# Reading a minibinder interface on ribosomal protein uL24

Target, archaeal large ribosomal subunit protein uL24: MVTSSQPRKQRKYRYNAPLHIKSKFMTANLSEDLKKKYSKRSARVIVGDVVKIMRGDHAGTEGKVREVDVKREHVTVEGVSVAKADGKEEARPIHPSNLMITKLNLEDEKRVASLERK

Starting minibinder: SEREERVDRLADRVYNAMRRLERHIPRIPRGREIFYWVLYTLHRIMDMADTYLDYGFSEREFRELVRLVRRFLRLVRRLLRRYGDVSFDEIDLD

This is the structural model for those sequences.
């Protein structure tokens, strides 16, 4: 029988990658309408974006991003939760690669400038 | 639990395969570019596994993880076989 020989903490090792690679960890694909509008395939996910979940048991669910955790590389989405053993609901974190942005939060002018650039 | 051990073992295999690939990168043409692209997939798999272990998962979600892991390991195996050490027995999915 083969058993795990690596602690979970070691498996979270982050290679010293260039910034353009690290930045992709928090991006999600844009919807077709948004791709056309901004001529971009993806954008970094922020709180307030509306996203559609593309994989897993919640696939097809659409909701607003509530929290973004860059260190853990996950977000939480309104309406996406899991019941804990004690019966209480907890937001289930989702990796941005499993999301599609359907509506962008445009309150931050720096983001708007970045989206319209190139 | 046995379900959690299955997820943990998949994550461990992916991590070990990545460590082996890293040692052979100097022998692979455009190795650093390939390594960083593979690294993105590694981070995606590790996050899925950790989330499943912390929050639970369905059998459907487990099968999705298995498919992604198999594709990743197949890619690493091809890279190692084509451009480096062809001994890949310890990374067998089945």
């Amino acid at each position: 029988m083969v058993t795990s020989s690596q602690p979970r903490k070691q498996r979270k090792y982050r290679y010293n990658a260039p910034l353009h690679i690290k930045s992709k960890f928090m991006t999600a694909n844009l919807s077709e309408d948004l791709k056309k509008k901004y001529s971009k395939r993806s954008a970094r996910v922020i709180v307030g974006d509306v996203v559609k979940i593309m994989r897993g048991d919640h696939a097809g669910t659409e909701g607003k991003v509530r929290e973004v955790d860059v260190k853990r590389e996950h977000v939480t989405v309104e309406g996406v939760s899991v019941a804990k053993a004690d019966g209480k609901e907890e937001a289930r974190p989702i990796h941005p690669s499993n999301l599609m942005i359907t509506k962008l939060n445009l309150e931050d002018e720096k983001r708007v400038a970045s989206l319209e650039r190139k | 639990s046995e379900r959690e051990e299955r997820v943990d073992r998949l994550a461990d295999r992916v991590y070990n395969a990545m460590r082996r690939l890293e040692r052979h990168i100097p022998r692979i043409p455009r190795g650093r570019e390939i390594f960083y692209w593979v690294l993105y997939t590694l981070h995606r798999i590790m996050d899925m596994a950790d989330t499943y272990l912390d929050y639970g998962f369905s059998e459907r979600e487990f099968r999705e993880l298995v498919r992604l892991v198999r594709r990743f390991l197949r890619l690493v195996r091809r890279l190692l076989r084509r451009y480096g050490d062809v001994s890949f027995d310890e990374i067998d999915l089945d």

The site spans the target's basic N-terminal stretch (R8 to Y15), a hydrophobic patch (I21, F25), and loops around R55 and H95. The binder meets it with three helices and a loop. All structures and binding effects here are computed, not measured. Each variant is compared with the parent sequence, the best design so far.

## D12S+E61A+E64D

Would you expect D12S+E61A+E64D to help this binder engage the target?

Result: No, it should hinder engagement, and no reliable pose emerges. In helix 3, E61 forms a salt bridge with target R92 and E64 hydrogen-bonds to target G56's backbone. Alanine removes the charge and aspartate shortens the reach, either of which may matter. Helix 1's D12 only grazes the target.

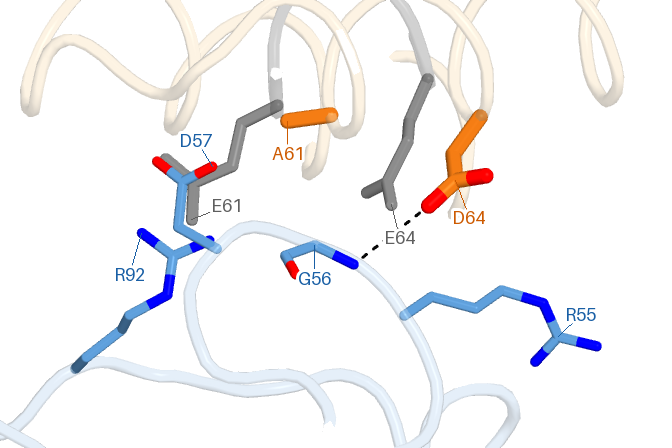
E61A and E64D beside target R55, G56, D57 and R92, with old side chains gray, new ones orange and target residues blue. Dashes in these pictures mark polar contacts in a single prediction; a bond that most other predictions lack is treated as absent in the text.

## Y15F+R19K+F35L

Is the Y15F+R19K+F35L variant a stronger binder?

Result: No, it is predicted to be weaker, with uncertain placement. Binder Y15, in helix 1, hydrogen-bonds to target Q10's backbone, and phenylalanine lacks the hydroxyl. Helix 2's F35 rests against target Y15, which R19 merely brushes. Losing the hydroxyl or F35's ring could be responsible.

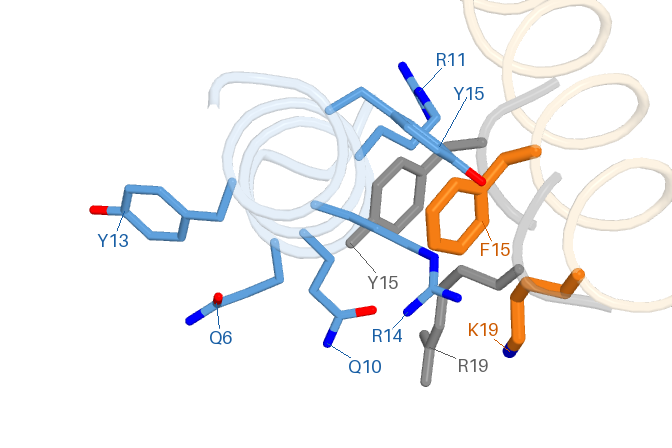
Y15F and R19K near target Q10, R11 and Y15.

## P26R+R60E+E61D

Can you tell me whether P26R+R60E+E61D improves or worsens binding to the target?

Result: It worsens predicted binding, leaving no dependable pose. Helix 1's P26 has no lasting contact. In helix 3, R60E puts an acid near target D57, while the shorter D61 may struggle to reach target R92.

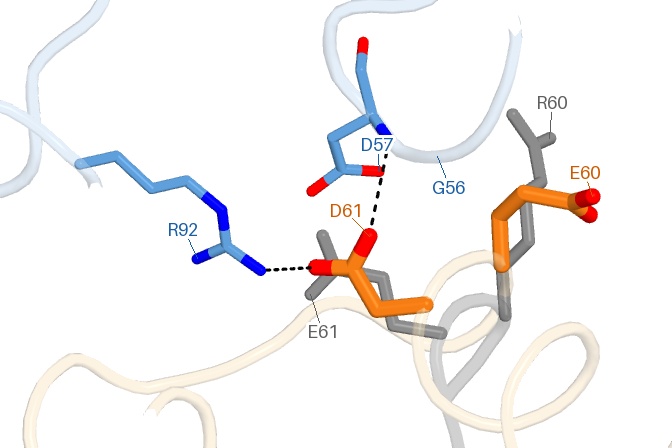
E61D and R60E with target G56, D57 and R92.

## E22P

Would you expect E22P to help this binder engage the target?

Result: No, it should hinder engagement, and the pose becomes uncertain. E22 lies against target Y15 and hydrogen-bonds to it. Proline cannot make that side-chain bond and probably distorts helix 1.

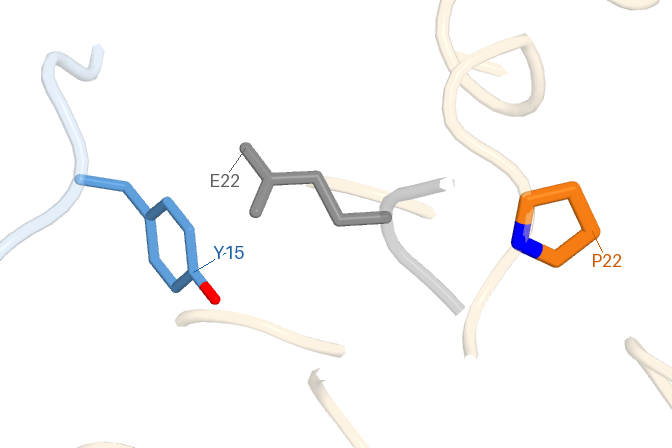
E22P laid onto the parent's pose, beside target Y15.

## S58A

Is the S58A variant a stronger binder?

Result: No, it is modelled as weaker, without a trustworthy pose. S58, in the loop before helix 3, hydrogen-bonds to target D57. Alanine removes just the hydroxyl, suggesting that this group helps position the loop.

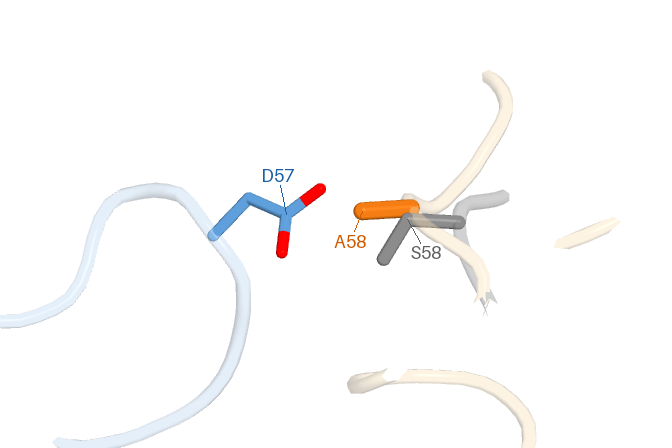
S58A overlaid on the parent's pose, beside target D57.

## T51G

Can you tell me whether T51G improves or worsens binding to the target?

Result: It worsens computed binding, and no clear pose remains. T51 only skims target R92 and P93, so contacts explain little. Glycine's flexibility may destabilize helix 2.

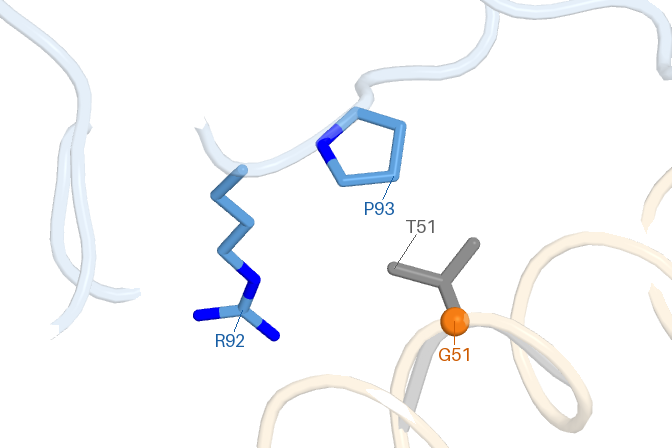
T51G laid onto the parent's pose, near target R92 and P93.

## Y36F+Y40F+M46E

Would you expect Y36F+Y40F+M46E to help this binder engage the target?

Result: No, it should hinder engagement, with no settled pose. Along helix 2, Y36, Y40 and M46 lean on target I21, F25 and R11 respectively. Both rings survive, but their hydroxyls go, and glutamate may cover arginine's nonpolar stem less well than methionine.

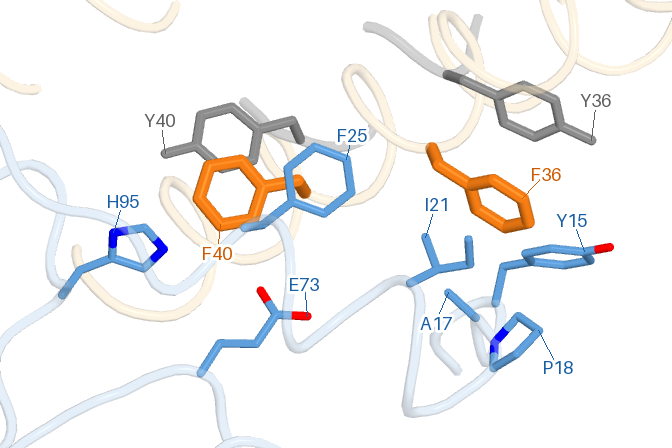
Y36F and Y40F near target P18, I21 and F25.

## R9L+M48L+Y55E

Is the R9L+M48L+Y55E variant a stronger binder?

Result: No, it is predicted to be weaker and cannot be placed reliably. R9 (helix 1) and M48 (helix 2) make little or no contact. Y55E is the likeliest cause: this helix 2 tyrosine covers target V82 and P93 and hydrogen-bonds to target E90, which glutamate would tend to repel.

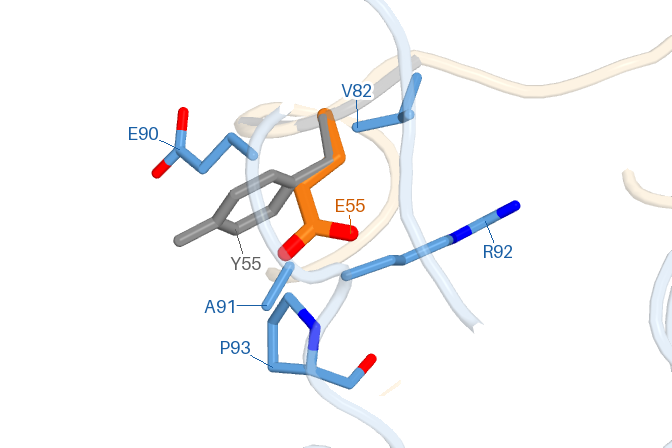
Y55E overlaid on the parent's pose, among target V82, E90 and P93.

## Y15R+R19E+Y52R

Can you tell me whether Y15R+R19E+Y52R improves or worsens binding to the target?

Result: It worsens predicted binding, leaving the pose in doubt. Y15R replaces a ring lying against target R11 with a like charge, plausibly a poor match. R19 and helix 2's Y52 make only glancing contacts.

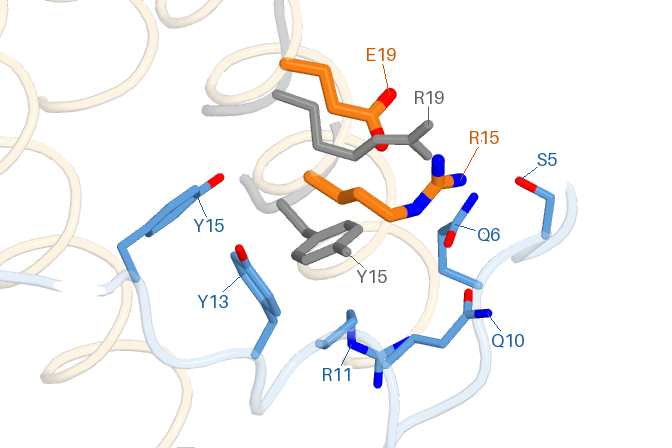
Y15R and R19E laid onto the parent's pose, near target Q10, R11 and Y15.

## H43G

Would you expect H43G to help this binder engage the target?

Result: No, it should hinder engagement, and no credible pose appears. H43, midway along helix 2, contacts target R14 and F25 and hydrogen-bonds to target E73. Glycine gives up the side chain, apparently without compensation in this parent.

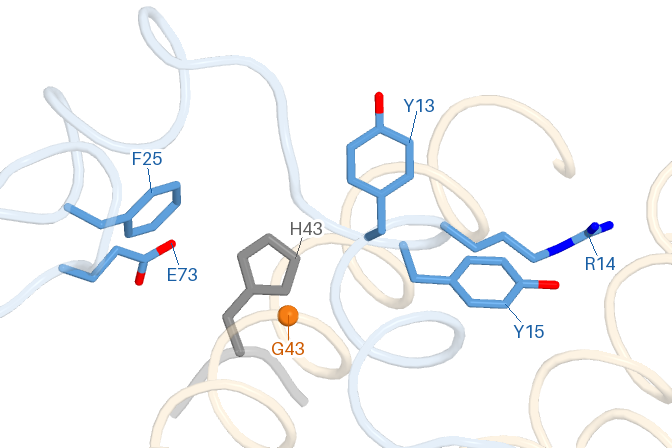
H43G with target R14, F25 and E73.

## R44M

Is the R44M variant a stronger binder?

Result: Yes, it is predicted to be much stronger. Helix 2's R44 hydrogen-bonds to target S97 and N98 but sits near the positive target R55. Neutral methionine instead nestles against target H95 and S97, while binder M48 and E64 gain contact with target R55. Relieving repulsion seems to outweigh the lost hydrogen bonds. R44M enters the parent sequence.

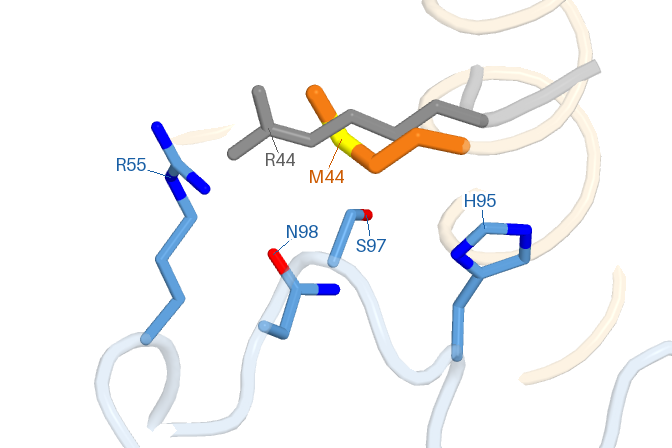
R44M among target R55, H95, S97 and N98.

## D12N+D47H+E64Y

Can you tell me whether D12N+D47H+E64Y improves or worsens binding to the target?

Result: It greatly worsens predicted binding, with no reliable pose. In this parent, D12 forms a salt bridge with target R11, helix 2's D47 hydrogen-bonds to target H74, and E64 contacts target R55 and G56. Removing three acids together may be costly against so basic a surface.

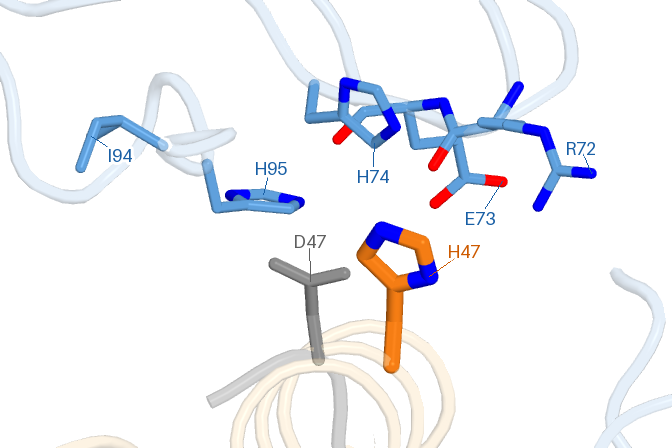
D47H near target R72, E73, H74 and H95.

## H43G+D47H+R60D

Would you expect H43G+D47H+R60D to help this binder engage the target?

Result: Yes, it should help. The pose shifts: G43 gives up most of histidine's contacts, while H47 lies against target R72 and E73 and hydrogen-bonds to target K71's backbone. R60D trades a salt bridge with target D57 for contact with target R55, whose charge suits aspartate. H43G and D47H both appear in earlier setbacks, so context evidently matters. All three are carried forward.

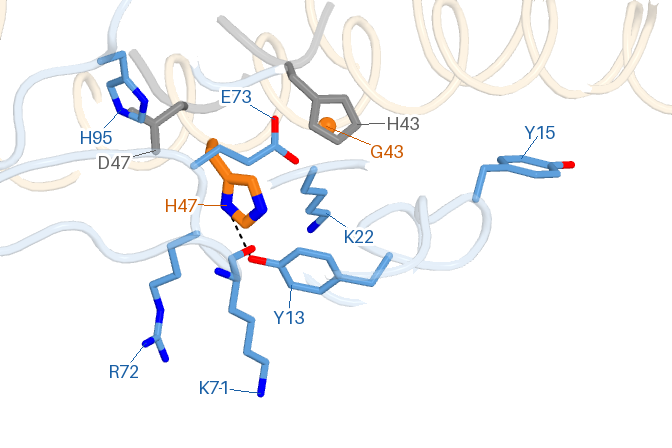
D47H and H43G near target K71, R72, E73 and H95.

## D50S+L53R+E61L

Is the D50S+L53R+E61L variant a stronger binder?

Result: No, it is predicted to be far weaker, with no convincing pose. Helix 2's D50 forms salt bridges with target R8 and K12, as E61 does with target R92. Both acids disappear, and L53R puts a positive charge where leucine meets target R8. Electrostatics probably explains the drop.

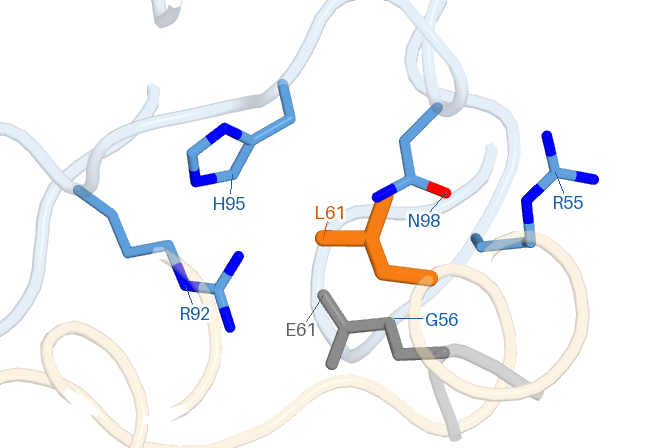
E61L overlaid on the parent's pose, near target R55, G56 and R92.

## E22D+L42K+E64Y

Can you tell me whether E22D+L42K+E64Y improves or worsens binding to the target?

Result: It improves predicted binding. D22 keeps the salt bridge with target R14 and moves its hydrogen bond from target Y15 to Y13. In helix 2, L42 simply rests on target Y15, whereas lysine hydrogen-bonds to that residue's backbone and to target N16. Y64 gives up a salt bridge with target R55 but spreads across target R55, S97 and N98, hydrogen-bonding to S97. Credit cannot be divided, and all three join the parent sequence.

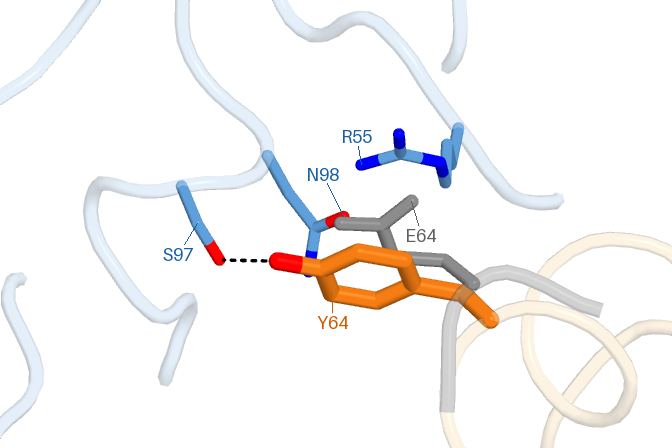
E64Y against target R55, S97 and N98.

## M18Y+Y36M+W37L

Would you expect M18Y+Y36M+W37L to help this binder engage the target?

Result: No, it should hinder engagement. M18Y, in helix 1, exchanges contact and a backbone hydrogen bond with target Y13 for contact with target Y15. In helix 2, Y36M keeps target I21 but loses target P18, and W37L offers target F25 a smaller partner. Thinner hydrophobic coverage may contribute.

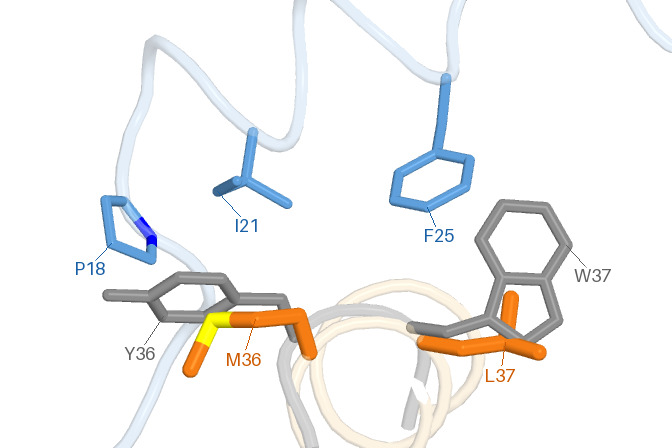
Y36M and W37L facing target P18, I21 and F25.

## D22E+K42G+M46E

Is the D22E+K42G+M46E variant a stronger binder?

Result: No, it is modelled as weaker. E22 returns to target Y15, losing target Y13 and R14. G42 abandons lysine's hydrogen bonds, and E46 only grazes target R11 despite their opposite charges. Together these probably loosen the hold on the target's N-terminal stretch.

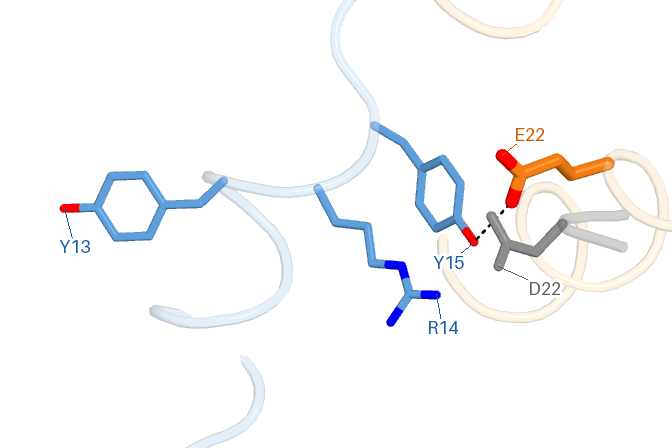
D22E beside target Y13, R14 and Y15.

## What the target asks of a binder

The best design carries E22D+L42K+H43G+R44M+D47H+R60D+E64Y. It is predicted to bind far better than the starting sequence, with a confidently modelled interface.

Final sequence: SEREERVDRLADRVYNAMRRLDRHIPRIPRGREIFYWVLYTKGMIMHMADTYLDYGFSEDEFRYLVRLVRRFLRLVRRLLRRYGDVSFDEIDLD

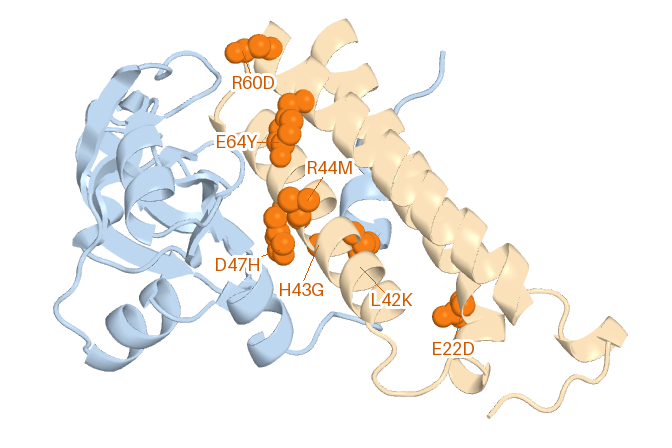
The final complex, with target pale blue, binder pale orange and side chains that differ from the start as orange spheres.

The predictions favor acids facing the target's arginines: binder D8 and D12 at R11, D22 at R14, D50 and D54 at R8, D60 near R55, and E61 at R92. They also favor aromatic coverage, with binder Y15 against target R11, binder Y36, W37 and Y40 over the hydrophobic patch, and binder Y55 over target V82 and P93.

The clearest single gain is neutral methionine at binder position 44, against target H95. Binder K42 and Y64, which combine long side chains with hydrogen bonds, are supported only in combination, as are G43 and H47.

The predictions argue against arginine at binder position 44, stripping several acids at once, proline at 22, glycine at 51 and alanine at 58. A substitution's predicted value can also depend on its companions, so judge it in the sequence that will carry it.